Researcher: The target is a lipocalin-like domain-containing protein from Bacteroidota, and the binder is a 63-residue minibinder that covers a surface built from strands and the loops beside them. These are the two sequences.

Target: MKTYLPLFLLALISLTFSCTKDDDPEDLLTKDGKFPISELAGTWEATKAQFSVSSVSVDVVEDGGTASMTVQSNGKFVLTINPLDRNAYTVSGELFWEEWQETYYFAIVWDDYPDDWDTYGHTFDGTTLSFNGGTDNGEYDFNNDGNSVSCSIHFIFTRS

Starting design: QITLEELIFFYNAAEEDFQAFQAQVLATGDAGSEDVQEIRREYRRRLRMLRRLLRAYQAKEQQ

Predicted structure:
């Protein structure tokens, strides 16, 4: 017997929950959720920019680099990550709420993965915005070899 | 038909498998391999589906 039991269980779940029109991600995204996304418009400086997988963790800000984000009123953003040990780079995308069963979850659609977006934990009090994502919600080039690895992320931003 | 306990079990199992896979990818430096990226995409899809199901269960229990 092969040791692929988890893959068979996942396949069975997929078969019993076949995709329908109501599983369409674009039907679930909105700009009005727990607060209007336009409230995030402005410039933001990170006080935490953490990438982690297994026992490996990097916080770009704690290590002496910087991370900043500009958000337009429509939710489009550019995030600039400037680690101390390498050249700065940018990622971009758009901020939303995902409405799911009458509840709202913070959602990020990254431009590099427009069909493979997900939801994030968040806090927001008007001046501080945080978001965090699980093991597959971020990526970072931990070995500085040109290849990113999927990882957890945790960012804390303050308005600047 | 799936209970919350069963769904939590499936999610935790998938998360542990993916963490173990990513630890191997880091140790071997194989992140650029197309085979590795295909496996990564499969794990992402499965985890995303399970998270949505878990959120639906948790929202129902808070009503």
């Amino acid at each position: 017997m092969k040791t692929y039991l988890p893959l068979f269980l996942l396949a069975l779940i997929s078969l019993t929950f076949s995709c329908t029109k109501d599983d369409d991600p674009e039907d679930l995204l909105t700009k009005d959720g727990k607060f209007p996304i336009s409230e995030l418009a402005g410039t933001w400086e990170a006080t935490k920019a953490q990438f982690s997988v297994s026992s490996v963790s990097v916080d770009v800000v704690e290590d002496g680099g910087t991370a900043s984000m500009t958000v337009q009123s429509n939710g489009k953003f550019v995030l600039t990550i400037n680690p101390l040990d390498r050249n700065a780079y940018t990622v971009s995308g758009e901020l939303f709420w995902e409405e799911w069963q009458e509840t709202y979850y913070f959602a990020i659609v990254w431009d590099d993965y427009p069909d493979d977006w997900d939801t994030y934990g968040h806090t927001f009090d008007g001046t501080t915005l945080s978001f965090n994502g699980g093991t597959d919600n971020g990526e970072y080039d931990f070995n500085n070899d040109g290849n990113s690895v999927s990882c957890s992320i945790h960012f804390i931003f303050t308005r600047s | 038909q799936i209970t919350l306990e069963e769904l939590i079990f499936f999610y935790n199992a998938a998360e542990e498998d993916f963490q173990a896979f990513q630890a191997q990818v880091l140790a071997t430096g194989d992140a650029g391999s197309e085979d590795v990226q295909e496996i990564r995409r499969e794990y992402r899809r499965r985890l995303r589906m399970l998270r949505r199901l878990l959120r639906a269960y948790q929202a129902k229990e808070q009503q």

What does that surface offer a binder?

Modeller: Two kinds of ground. One part is greasy: the target's Val53, Val56, Phe142 and Val149. The other is acidic, with Asp115, Asp116, Asp118 and Asp136 in loops and Glu98 and Glu139 on strands, and the aromatic rings of Trp100 and Tyr105 lie on this surface too. In the starting design, helix 1 of the binder sets Leu26 on the greasy part and Phe18 against Thr135, Asp136 and Ser150. Helix 2 sends a row of arginines towards the acids. All of this, structures and outcomes alike, comes from a prediction model, and no experiment has confirmed any of it.

Researcher: Then I take the starting design as the parent. Can I order L26D with L53M without worrying about losing binding?

Modeller: No, binding is predicted to drop. Leu26 on helix 1 sits against the target's Val56, Phe142 and Val149. Asp26 loses all three and only grazes Gln101, in a different pose. Residue 53 on helix 2 has no steady target contact before or after. The likely reason is that a charged side chain suits a greasy patch poorly. The parent stays as it is.

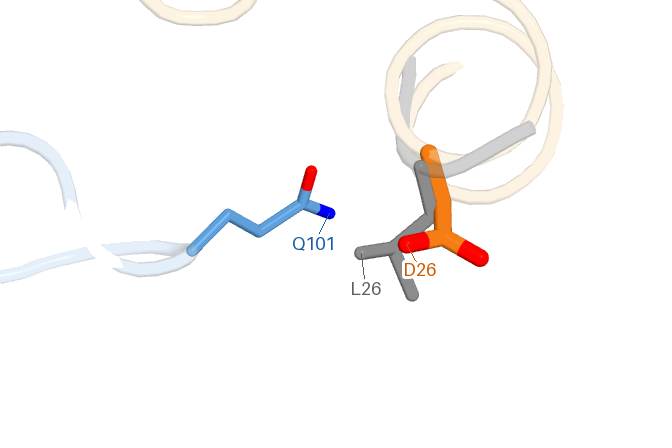
Close-up of L26D, with the old side chain in gray, the new one in orange and the target's Gln101 in blue; the old binder is laid onto the new pose. Dashes in these pictures mark polar contacts in a single prediction; a bond that most other predictions lack is treated as absent in the text.

Researcher: What's the binding outcome of L26W and A56V together?

Modeller: A predicted reduction, so neither change is kept. In the parent, Leu26 fills the greasy patch and Ala56, on helix 2, rests on the target's Trp100. The model can't place the variant with confidence, so the new contacts are unknown. Tryptophan is greasy but much larger than leucine, and may be too big for the space; the trial can't separate that from the effect of Val56.

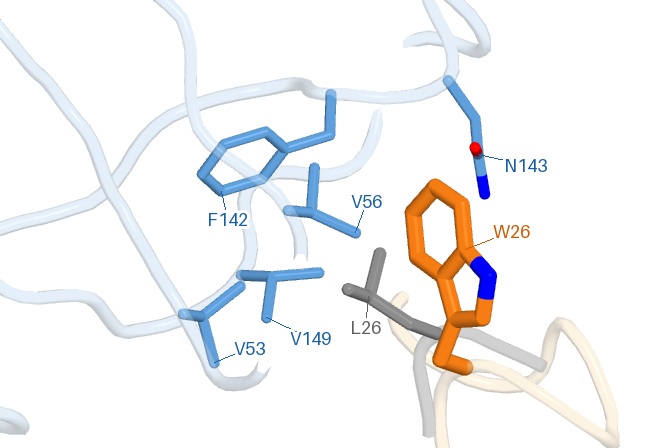
Close-up of L26W laid onto the earlier design's pose, with the target's Val53, Val56, Phe142, Asn143 and Val149.

Researcher: Say what Q22Y, R40T and R48A do to the interaction with the target.

Modeller: They are predicted to loosen it, by a large margin. Gln22 on helix 1 packs on the target's Val149 and Ser150, and its side chain hydrogen-bonds to the backbone of Ser150. On helix 2, Arg40 pairs with Glu139, while Arg48 pairs with Asp116 and hydrogen-bonds to the backbone of Asp115. No reliable pose comes back for the variant. Losing two positive charges beside acidic residues probably contributes, though Tyr22 could matter too. The parent is unchanged.

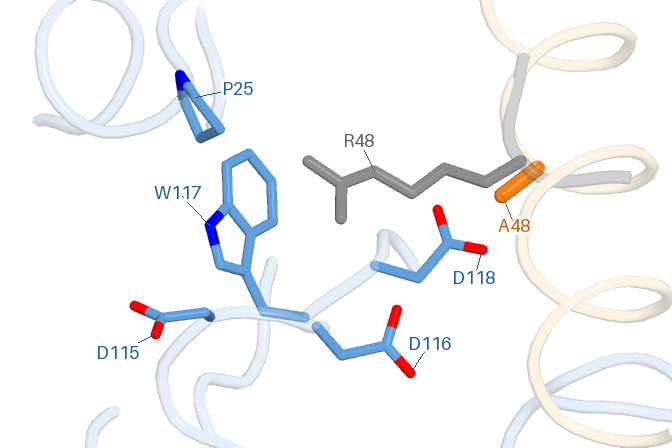
Close-up of R48A laid onto the earlier design's pose, with the target's Pro25, Asp115, Asp116, Trp117 and Asp118.

Researcher: Could R40H, R44Y and R52N weaken the interaction with the target?

Modeller: Yes, the model expects them to weaken it greatly. All three arginines sit on helix 2 and each has an acidic partner on the target: Arg40 with Glu139, Arg44 with Asp116, Arg52 with Glu98. Arg52 also lies on Trp100. The variant's own contacts can't be read with confidence. My inference is that histidine, tyrosine and asparagine, mostly or wholly uncharged, can't replace those pairings. The parent stands.

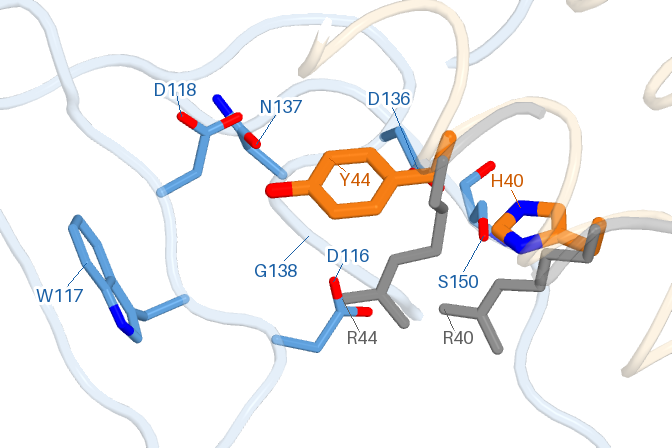
Close-up of R44Y and R40H laid onto the earlier design's pose, with the target's Asp116, Trp117, Asp118, Asp136, Asn137, Gly138 and Ser150.

Researcher: Up, down, or flat: binding after F18K and R52F?

Modeller: Down, by prediction, and steeply. Phe18 on helix 1 packs on the target's Thr135, Asp136 and Ser150; Arg52 pairs with Glu98 and lies on Trp100. The model settles on no trustworthy position for Lys18 or Phe52. Phe52 could in principle suit Trp100, but it has no charge to offer Glu98, which may be part of the loss. The two changes can't be told apart, and both are dropped.

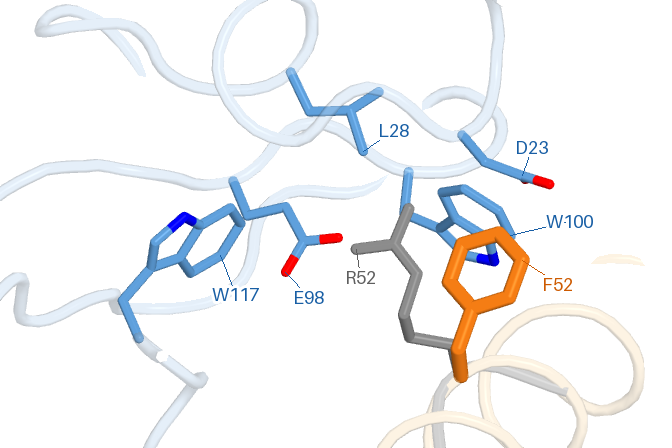
Close-up of R52F laid onto the earlier design's pose, with the target's Asp23, Leu28, Glu98, Trp100 and Trp117.

Researcher: What would you expect F10Y and L26F to do to the strength of binding, if anything?

Modeller: Probably weaken it, and by a lot. Phe10 on helix 1 has no steady contact with the target, whereas Leu26 sits on Val56, Phe142 and Val149. The variant's pose is uncertain. Phe26 keeps the greasy character but is bulkier than leucine, so size may be the problem there. The effect of Tyr10 is not isolated. The parent keeps Phe10 and Leu26.

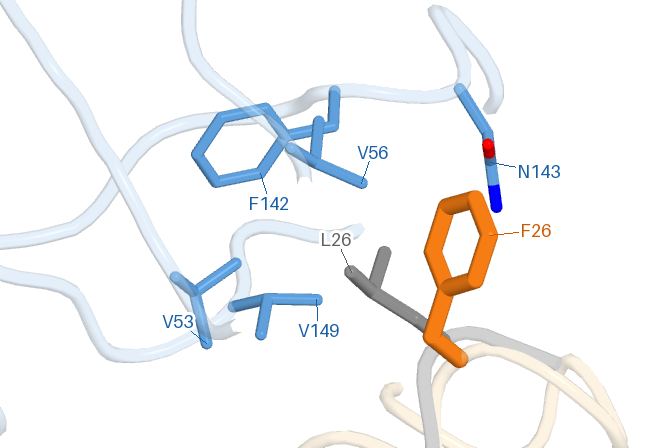
Close-up of L26F laid onto the earlier design's pose, with the target's Val53, Val56, Phe142, Asn143 and Val149.

Researcher: Can I order R40I with R52N without worrying about losing binding?

Modeller: No, binding likely drops, according to the model. In the parent, Arg40 forms a salt bridge with the target's Glu139 and packs on Ser150, and Arg52 bridges to Glu98 beside Trp100. What replaces those contacts is unclear. Both changes remove a positive charge that faces an acid, which is the plausible cause. Neither goes forward.

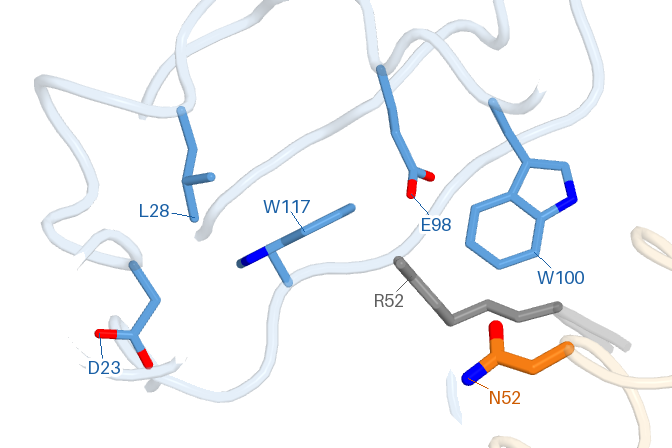
Close-up of R52N, with the target's Asp23, Leu28, Glu98, Trp100 and Trp117.

Researcher: What's the binding outcome of R44P and L47F?

Modeller: A reduction, as predicted. Arg44 pairs with the target's Asp116 and packs on Asp136, and Leu47, one helix turn further on, also packs on Asp136. The variant's arrangement is not resolved with confidence. Proline is uncharged and usually disrupts a helix, so it is a likely culprit, but Phe47 is not cleared. The parent stays put.

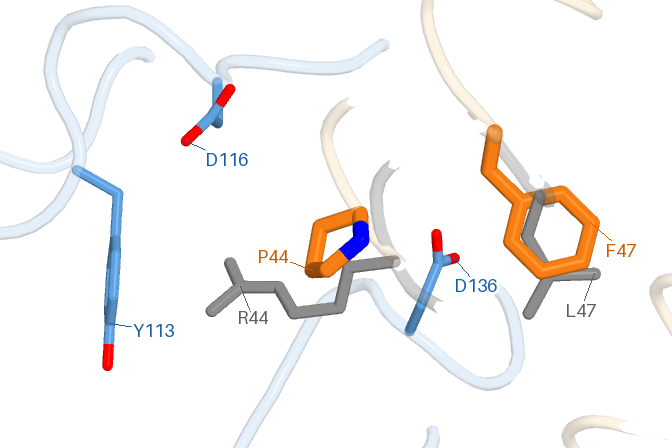
Close-up of R44P and L47F, with the target's Tyr113, Asp116 and Asp136.

Researcher: Say what Q22L and A23L do to the interaction with the target.

Modeller: They are predicted to tighten it, by a large margin, and both become part of the parent. Leu22 gives up the side-chain hydrogen bond to the Ser150 backbone but packs on the target's Val53, Val149 and Ser150. Ala23 only just reached Ser54; Leu23 covers Val53, Ser54 and Val56. Nearby, the binder's Gln19 gains a hydrogen bond to Thr135, and Arg44 gains one to Asn137. Larger greasy side chains against valines probably explain the gain, shared between the two.

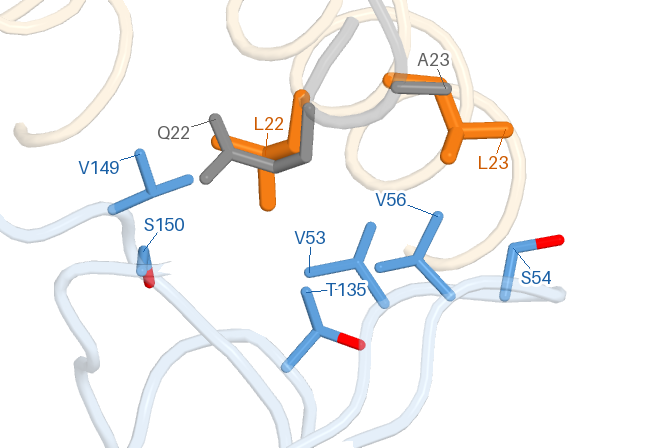
Close-up of Q22L and A23L, with the target's Val53, Ser54, Val56, Thr135, Val149 and Ser150.

Researcher: Could A31Y and Y43L weaken the interaction of this new parent with the target?

Modeller: Yes, the predicted loss is large. Ala31, in the loop between the helices, lies lightly against the target's Asn147, Ser148 and Val149, while Tyr43 on helix 2 has no steady target contact. The model isn't sure where the variant sits. Tyrosine may simply be too large beside those residues, but the part played by Leu43 is unknown. Both changes are left out.

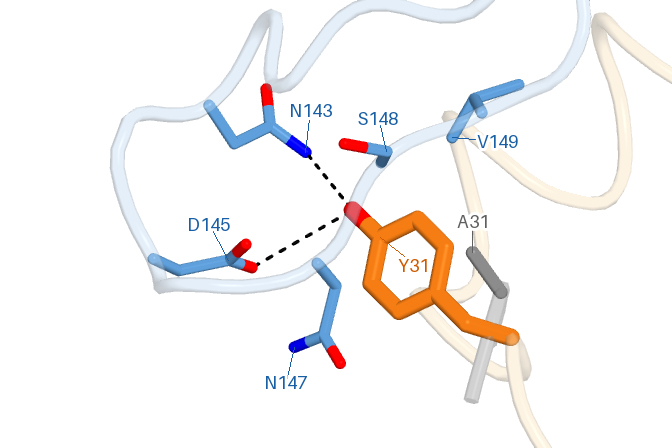
Close-up of A31Y, with the target's Asn143, Asp145, Asn147, Ser148 and Val149.

Researcher: Up, down, or flat: binding after F21H, D30I and L47F?

Modeller: Down, with a large predicted drop. Only Leu47 has a steady contact, on the target's Asp136. Phe21 on helix 1 and Asp30 in the loop have none, and the variant's pose is unreliable. The contacts don't explain a fall of this size, so I assign it to no single change. The parent is as before.

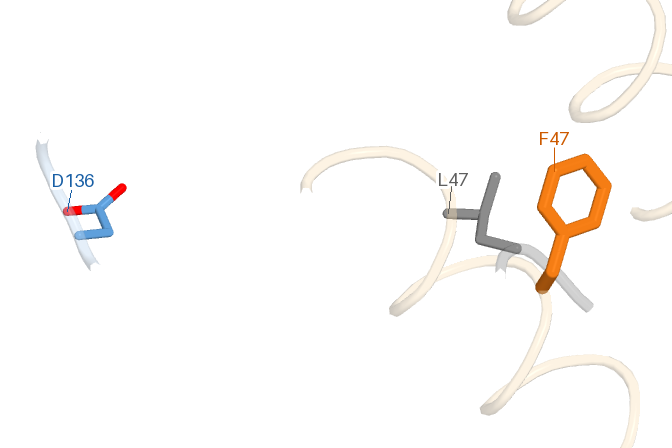
Close-up of L47F, with the target's Asp136.

Researcher: What would you expect L26V, Q37R and A59I to do to the strength of binding, if anything?

Modeller: Probably weaken it, again by a wide margin. In this parent Leu26 packs on the target's Val56, Phe142 and Val149, and its backbone hydrogen-bonds to Asn143. Gln37 touches nothing steadily, and Ala59 lies close to Gln101 and Tyr105 without much contact. No dependable pose emerges. Val26 is still greasy but smaller, so it may fill the patch less well; that is a guess, with two other changes present. All three are dropped.

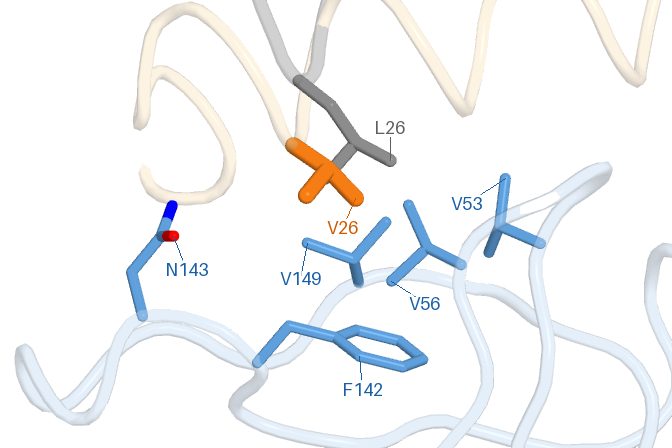
Close-up of L26V, with the target's Val53, Val56, Phe142, Asn143 and Val149.

Researcher: Can I order L26I with R48K without worrying about losing binding?

Modeller: Yes, binding is predicted to improve, and the pair joins the parent. Ile26 packs on the target's Val53, Phe142 and Val149, trading Val56 for Val53, and keeps its backbone hydrogen bond to Asn143. Lys48 keeps the salt bridge to Asp116, the hydrogen bond to the Trp117 backbone and the packing on Asp118. Both changes preserve the character of the side chain, which fits contacts being kept but doesn't fully explain a gain.

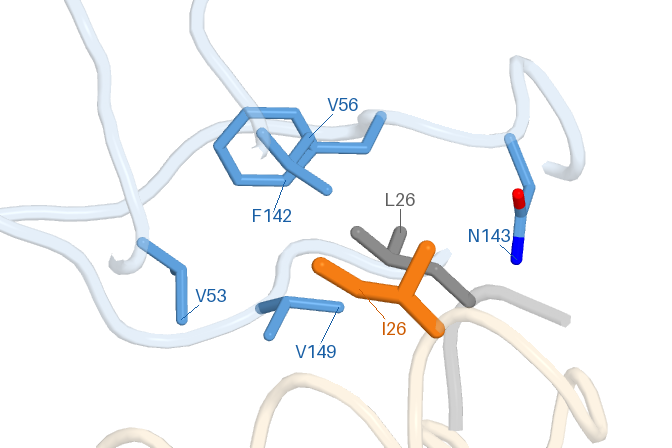
Close-up of L26I, with the target's Val53, Val56, Phe142, Asn143 and Val149.

Researcher: What's the binding outcome of R44K, R55Y and Y57Q?

Modeller: A predicted improvement, and the parent takes on all three. Lys44 still bridges to the target's Asp136, swaps Asp116 for Asp118 as its other salt-bridge partner, and keeps its hydrogen bond to Asn137. Tyr55 loses Arg55's salt bridges to Glu98 and Asp118 but still packs on Trp100, Tyr105 and Thr119. Residue 57 has no steady contact either way. The pose shifts, and the binder's Arg40 regains its bridge to Glu139. An aromatic ring beside Trp100 and Tyr105 may help, though the trial doesn't isolate it.

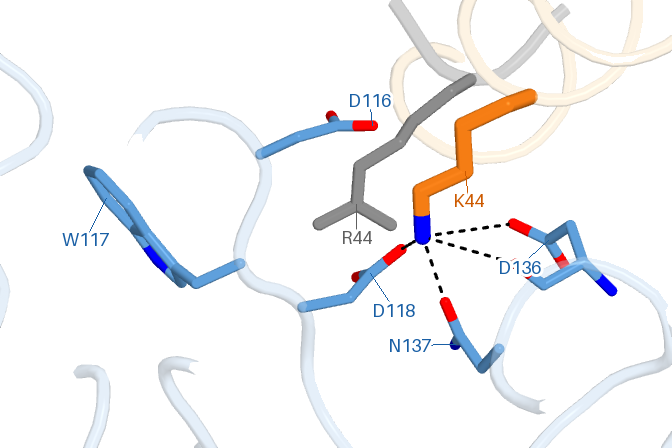
Close-up of R44K, with the target's Asp116, Trp117, Asp118, Asp136 and Asn137.

Researcher: Say what R51I and R52E do to the interaction with the target.

Modeller: They loosen it, with a large predicted loss. Arg51 pairs with the target's Asp118 and Asp136; Arg52 pairs with Glu98 and Asp118 and packs on Trp100. The variant has no pose worth trusting. Ile51 removes a positive charge and Glu52 puts a negative one among acids, so lost attraction and added repulsion are the likely reason. The parent keeps both arginines.

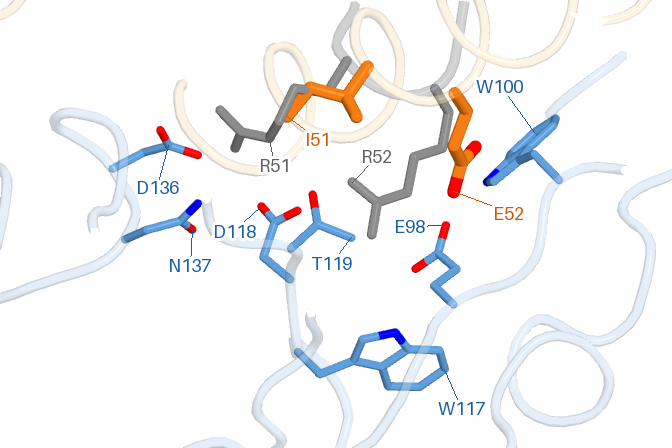
Close-up of R52E and R51I laid onto the earlier design's pose, with the target's Glu98, Trp100, Trp117, Asp118, Thr119, Asp136 and Asn137.

Researcher: Could L22M, K44I and R52D weaken the interaction with the target?

Modeller: Yes, by a large predicted margin. Leu22 packs on the target's Val53, Val149 and Ser150, Lys44 bridges to Asp118 and Asp136, and Arg52 holds Glu98 and Asp118. The variant's contacts remain uncertain. Losing one positive charge and reversing another beside acids probably matters most; Met22 is a milder change, but its share is unknown. None is adopted.

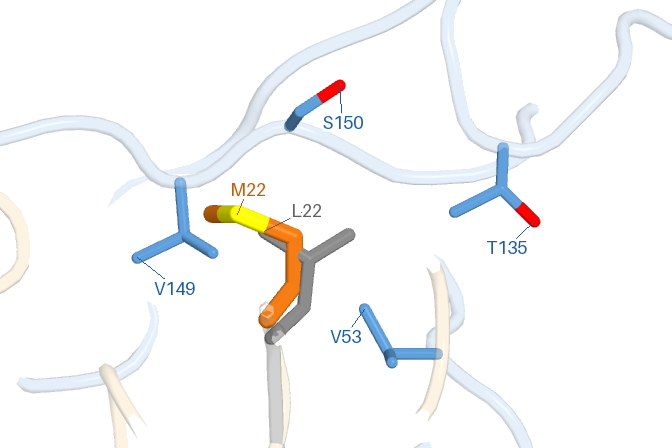
Close-up of L22M laid onto the earlier design's pose, with the target's Val53, Thr135, Val149 and Ser150.

Researcher: Up, down, or flat: binding after Q19I, L23M and G29R?

Modeller: Flat, by prediction, so the parent is kept. Ile19 holds its packing on the target's Thr135 but loses the hydrogen bond there and the contacts with Val53 and Ser54. Met23 covers the same Val53, Ser54 and Val56 as Leu23. Arg29, in the loop, packs on Asn143 and hydrogen-bonds to its backbone, where Gly29 made only slight contact. The gains at 29 may offset the losses at 19.

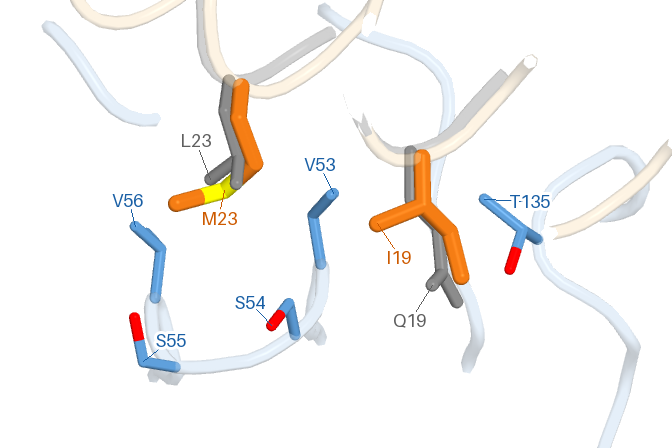
Close-up of L23M and Q19I, with the target's Val53, Ser54, Ser55, Val56 and Thr135.

Researcher: Which design is the best overall, then?

Modeller: The current parent, which carries Q22L, A23L, L26I, R44K, R48K, R55Y and Y57Q. It is predicted to bind far better than the starting design, and the model is confident of its interface.

Final design: QITLEELIFFYNAAEEDFQAFLLQVIATGDAGSEDVQEIRREYKRRLKMLRRLLYAQQAKEQQ

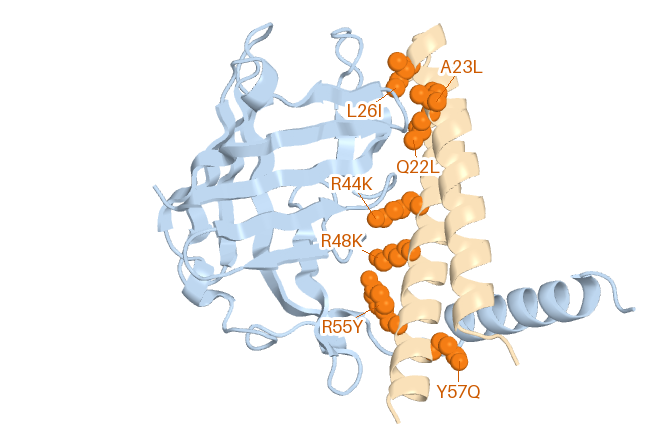
The whole final complex, with the target in pale blue, the binder in pale orange and the side chains that differ from the start as orange spheres.

Researcher: What does this target want from a binder?

Modeller: The predictions favor a greasy face on helix 1 and a positive one on helix 2. No change is ever tested alone, so each lesson keeps some doubt.

On helix 1, positions 22, 23 and 26 meet the target's valines and Phe142. Leucine suits 22 and 23, and methionine at 23 appears tolerable. Position 26 favors isoleucine or leucine; aspartate, tryptophan, phenylalanine and valine there all fall in losing trials. Phe18 is worth keeping, since its one replacement, lysine, is also in a losing trial.

On helix 2, positions 40, 44, 48, 51 and 52 face the acids. Lysine serves at 44 and 48, and arginine is the safe choice at 40, 51 and 52. Every trial that takes the positive charge from any of these five is predicted to lose. Tyrosine at 55 suits Trp100 and Tyr105, even without arginine's charge.

What to avoid is negative or uncharged side chains opposite the acids, charge on the valine patch and, more tentatively, bulk at 31 or phenylalanine at 47.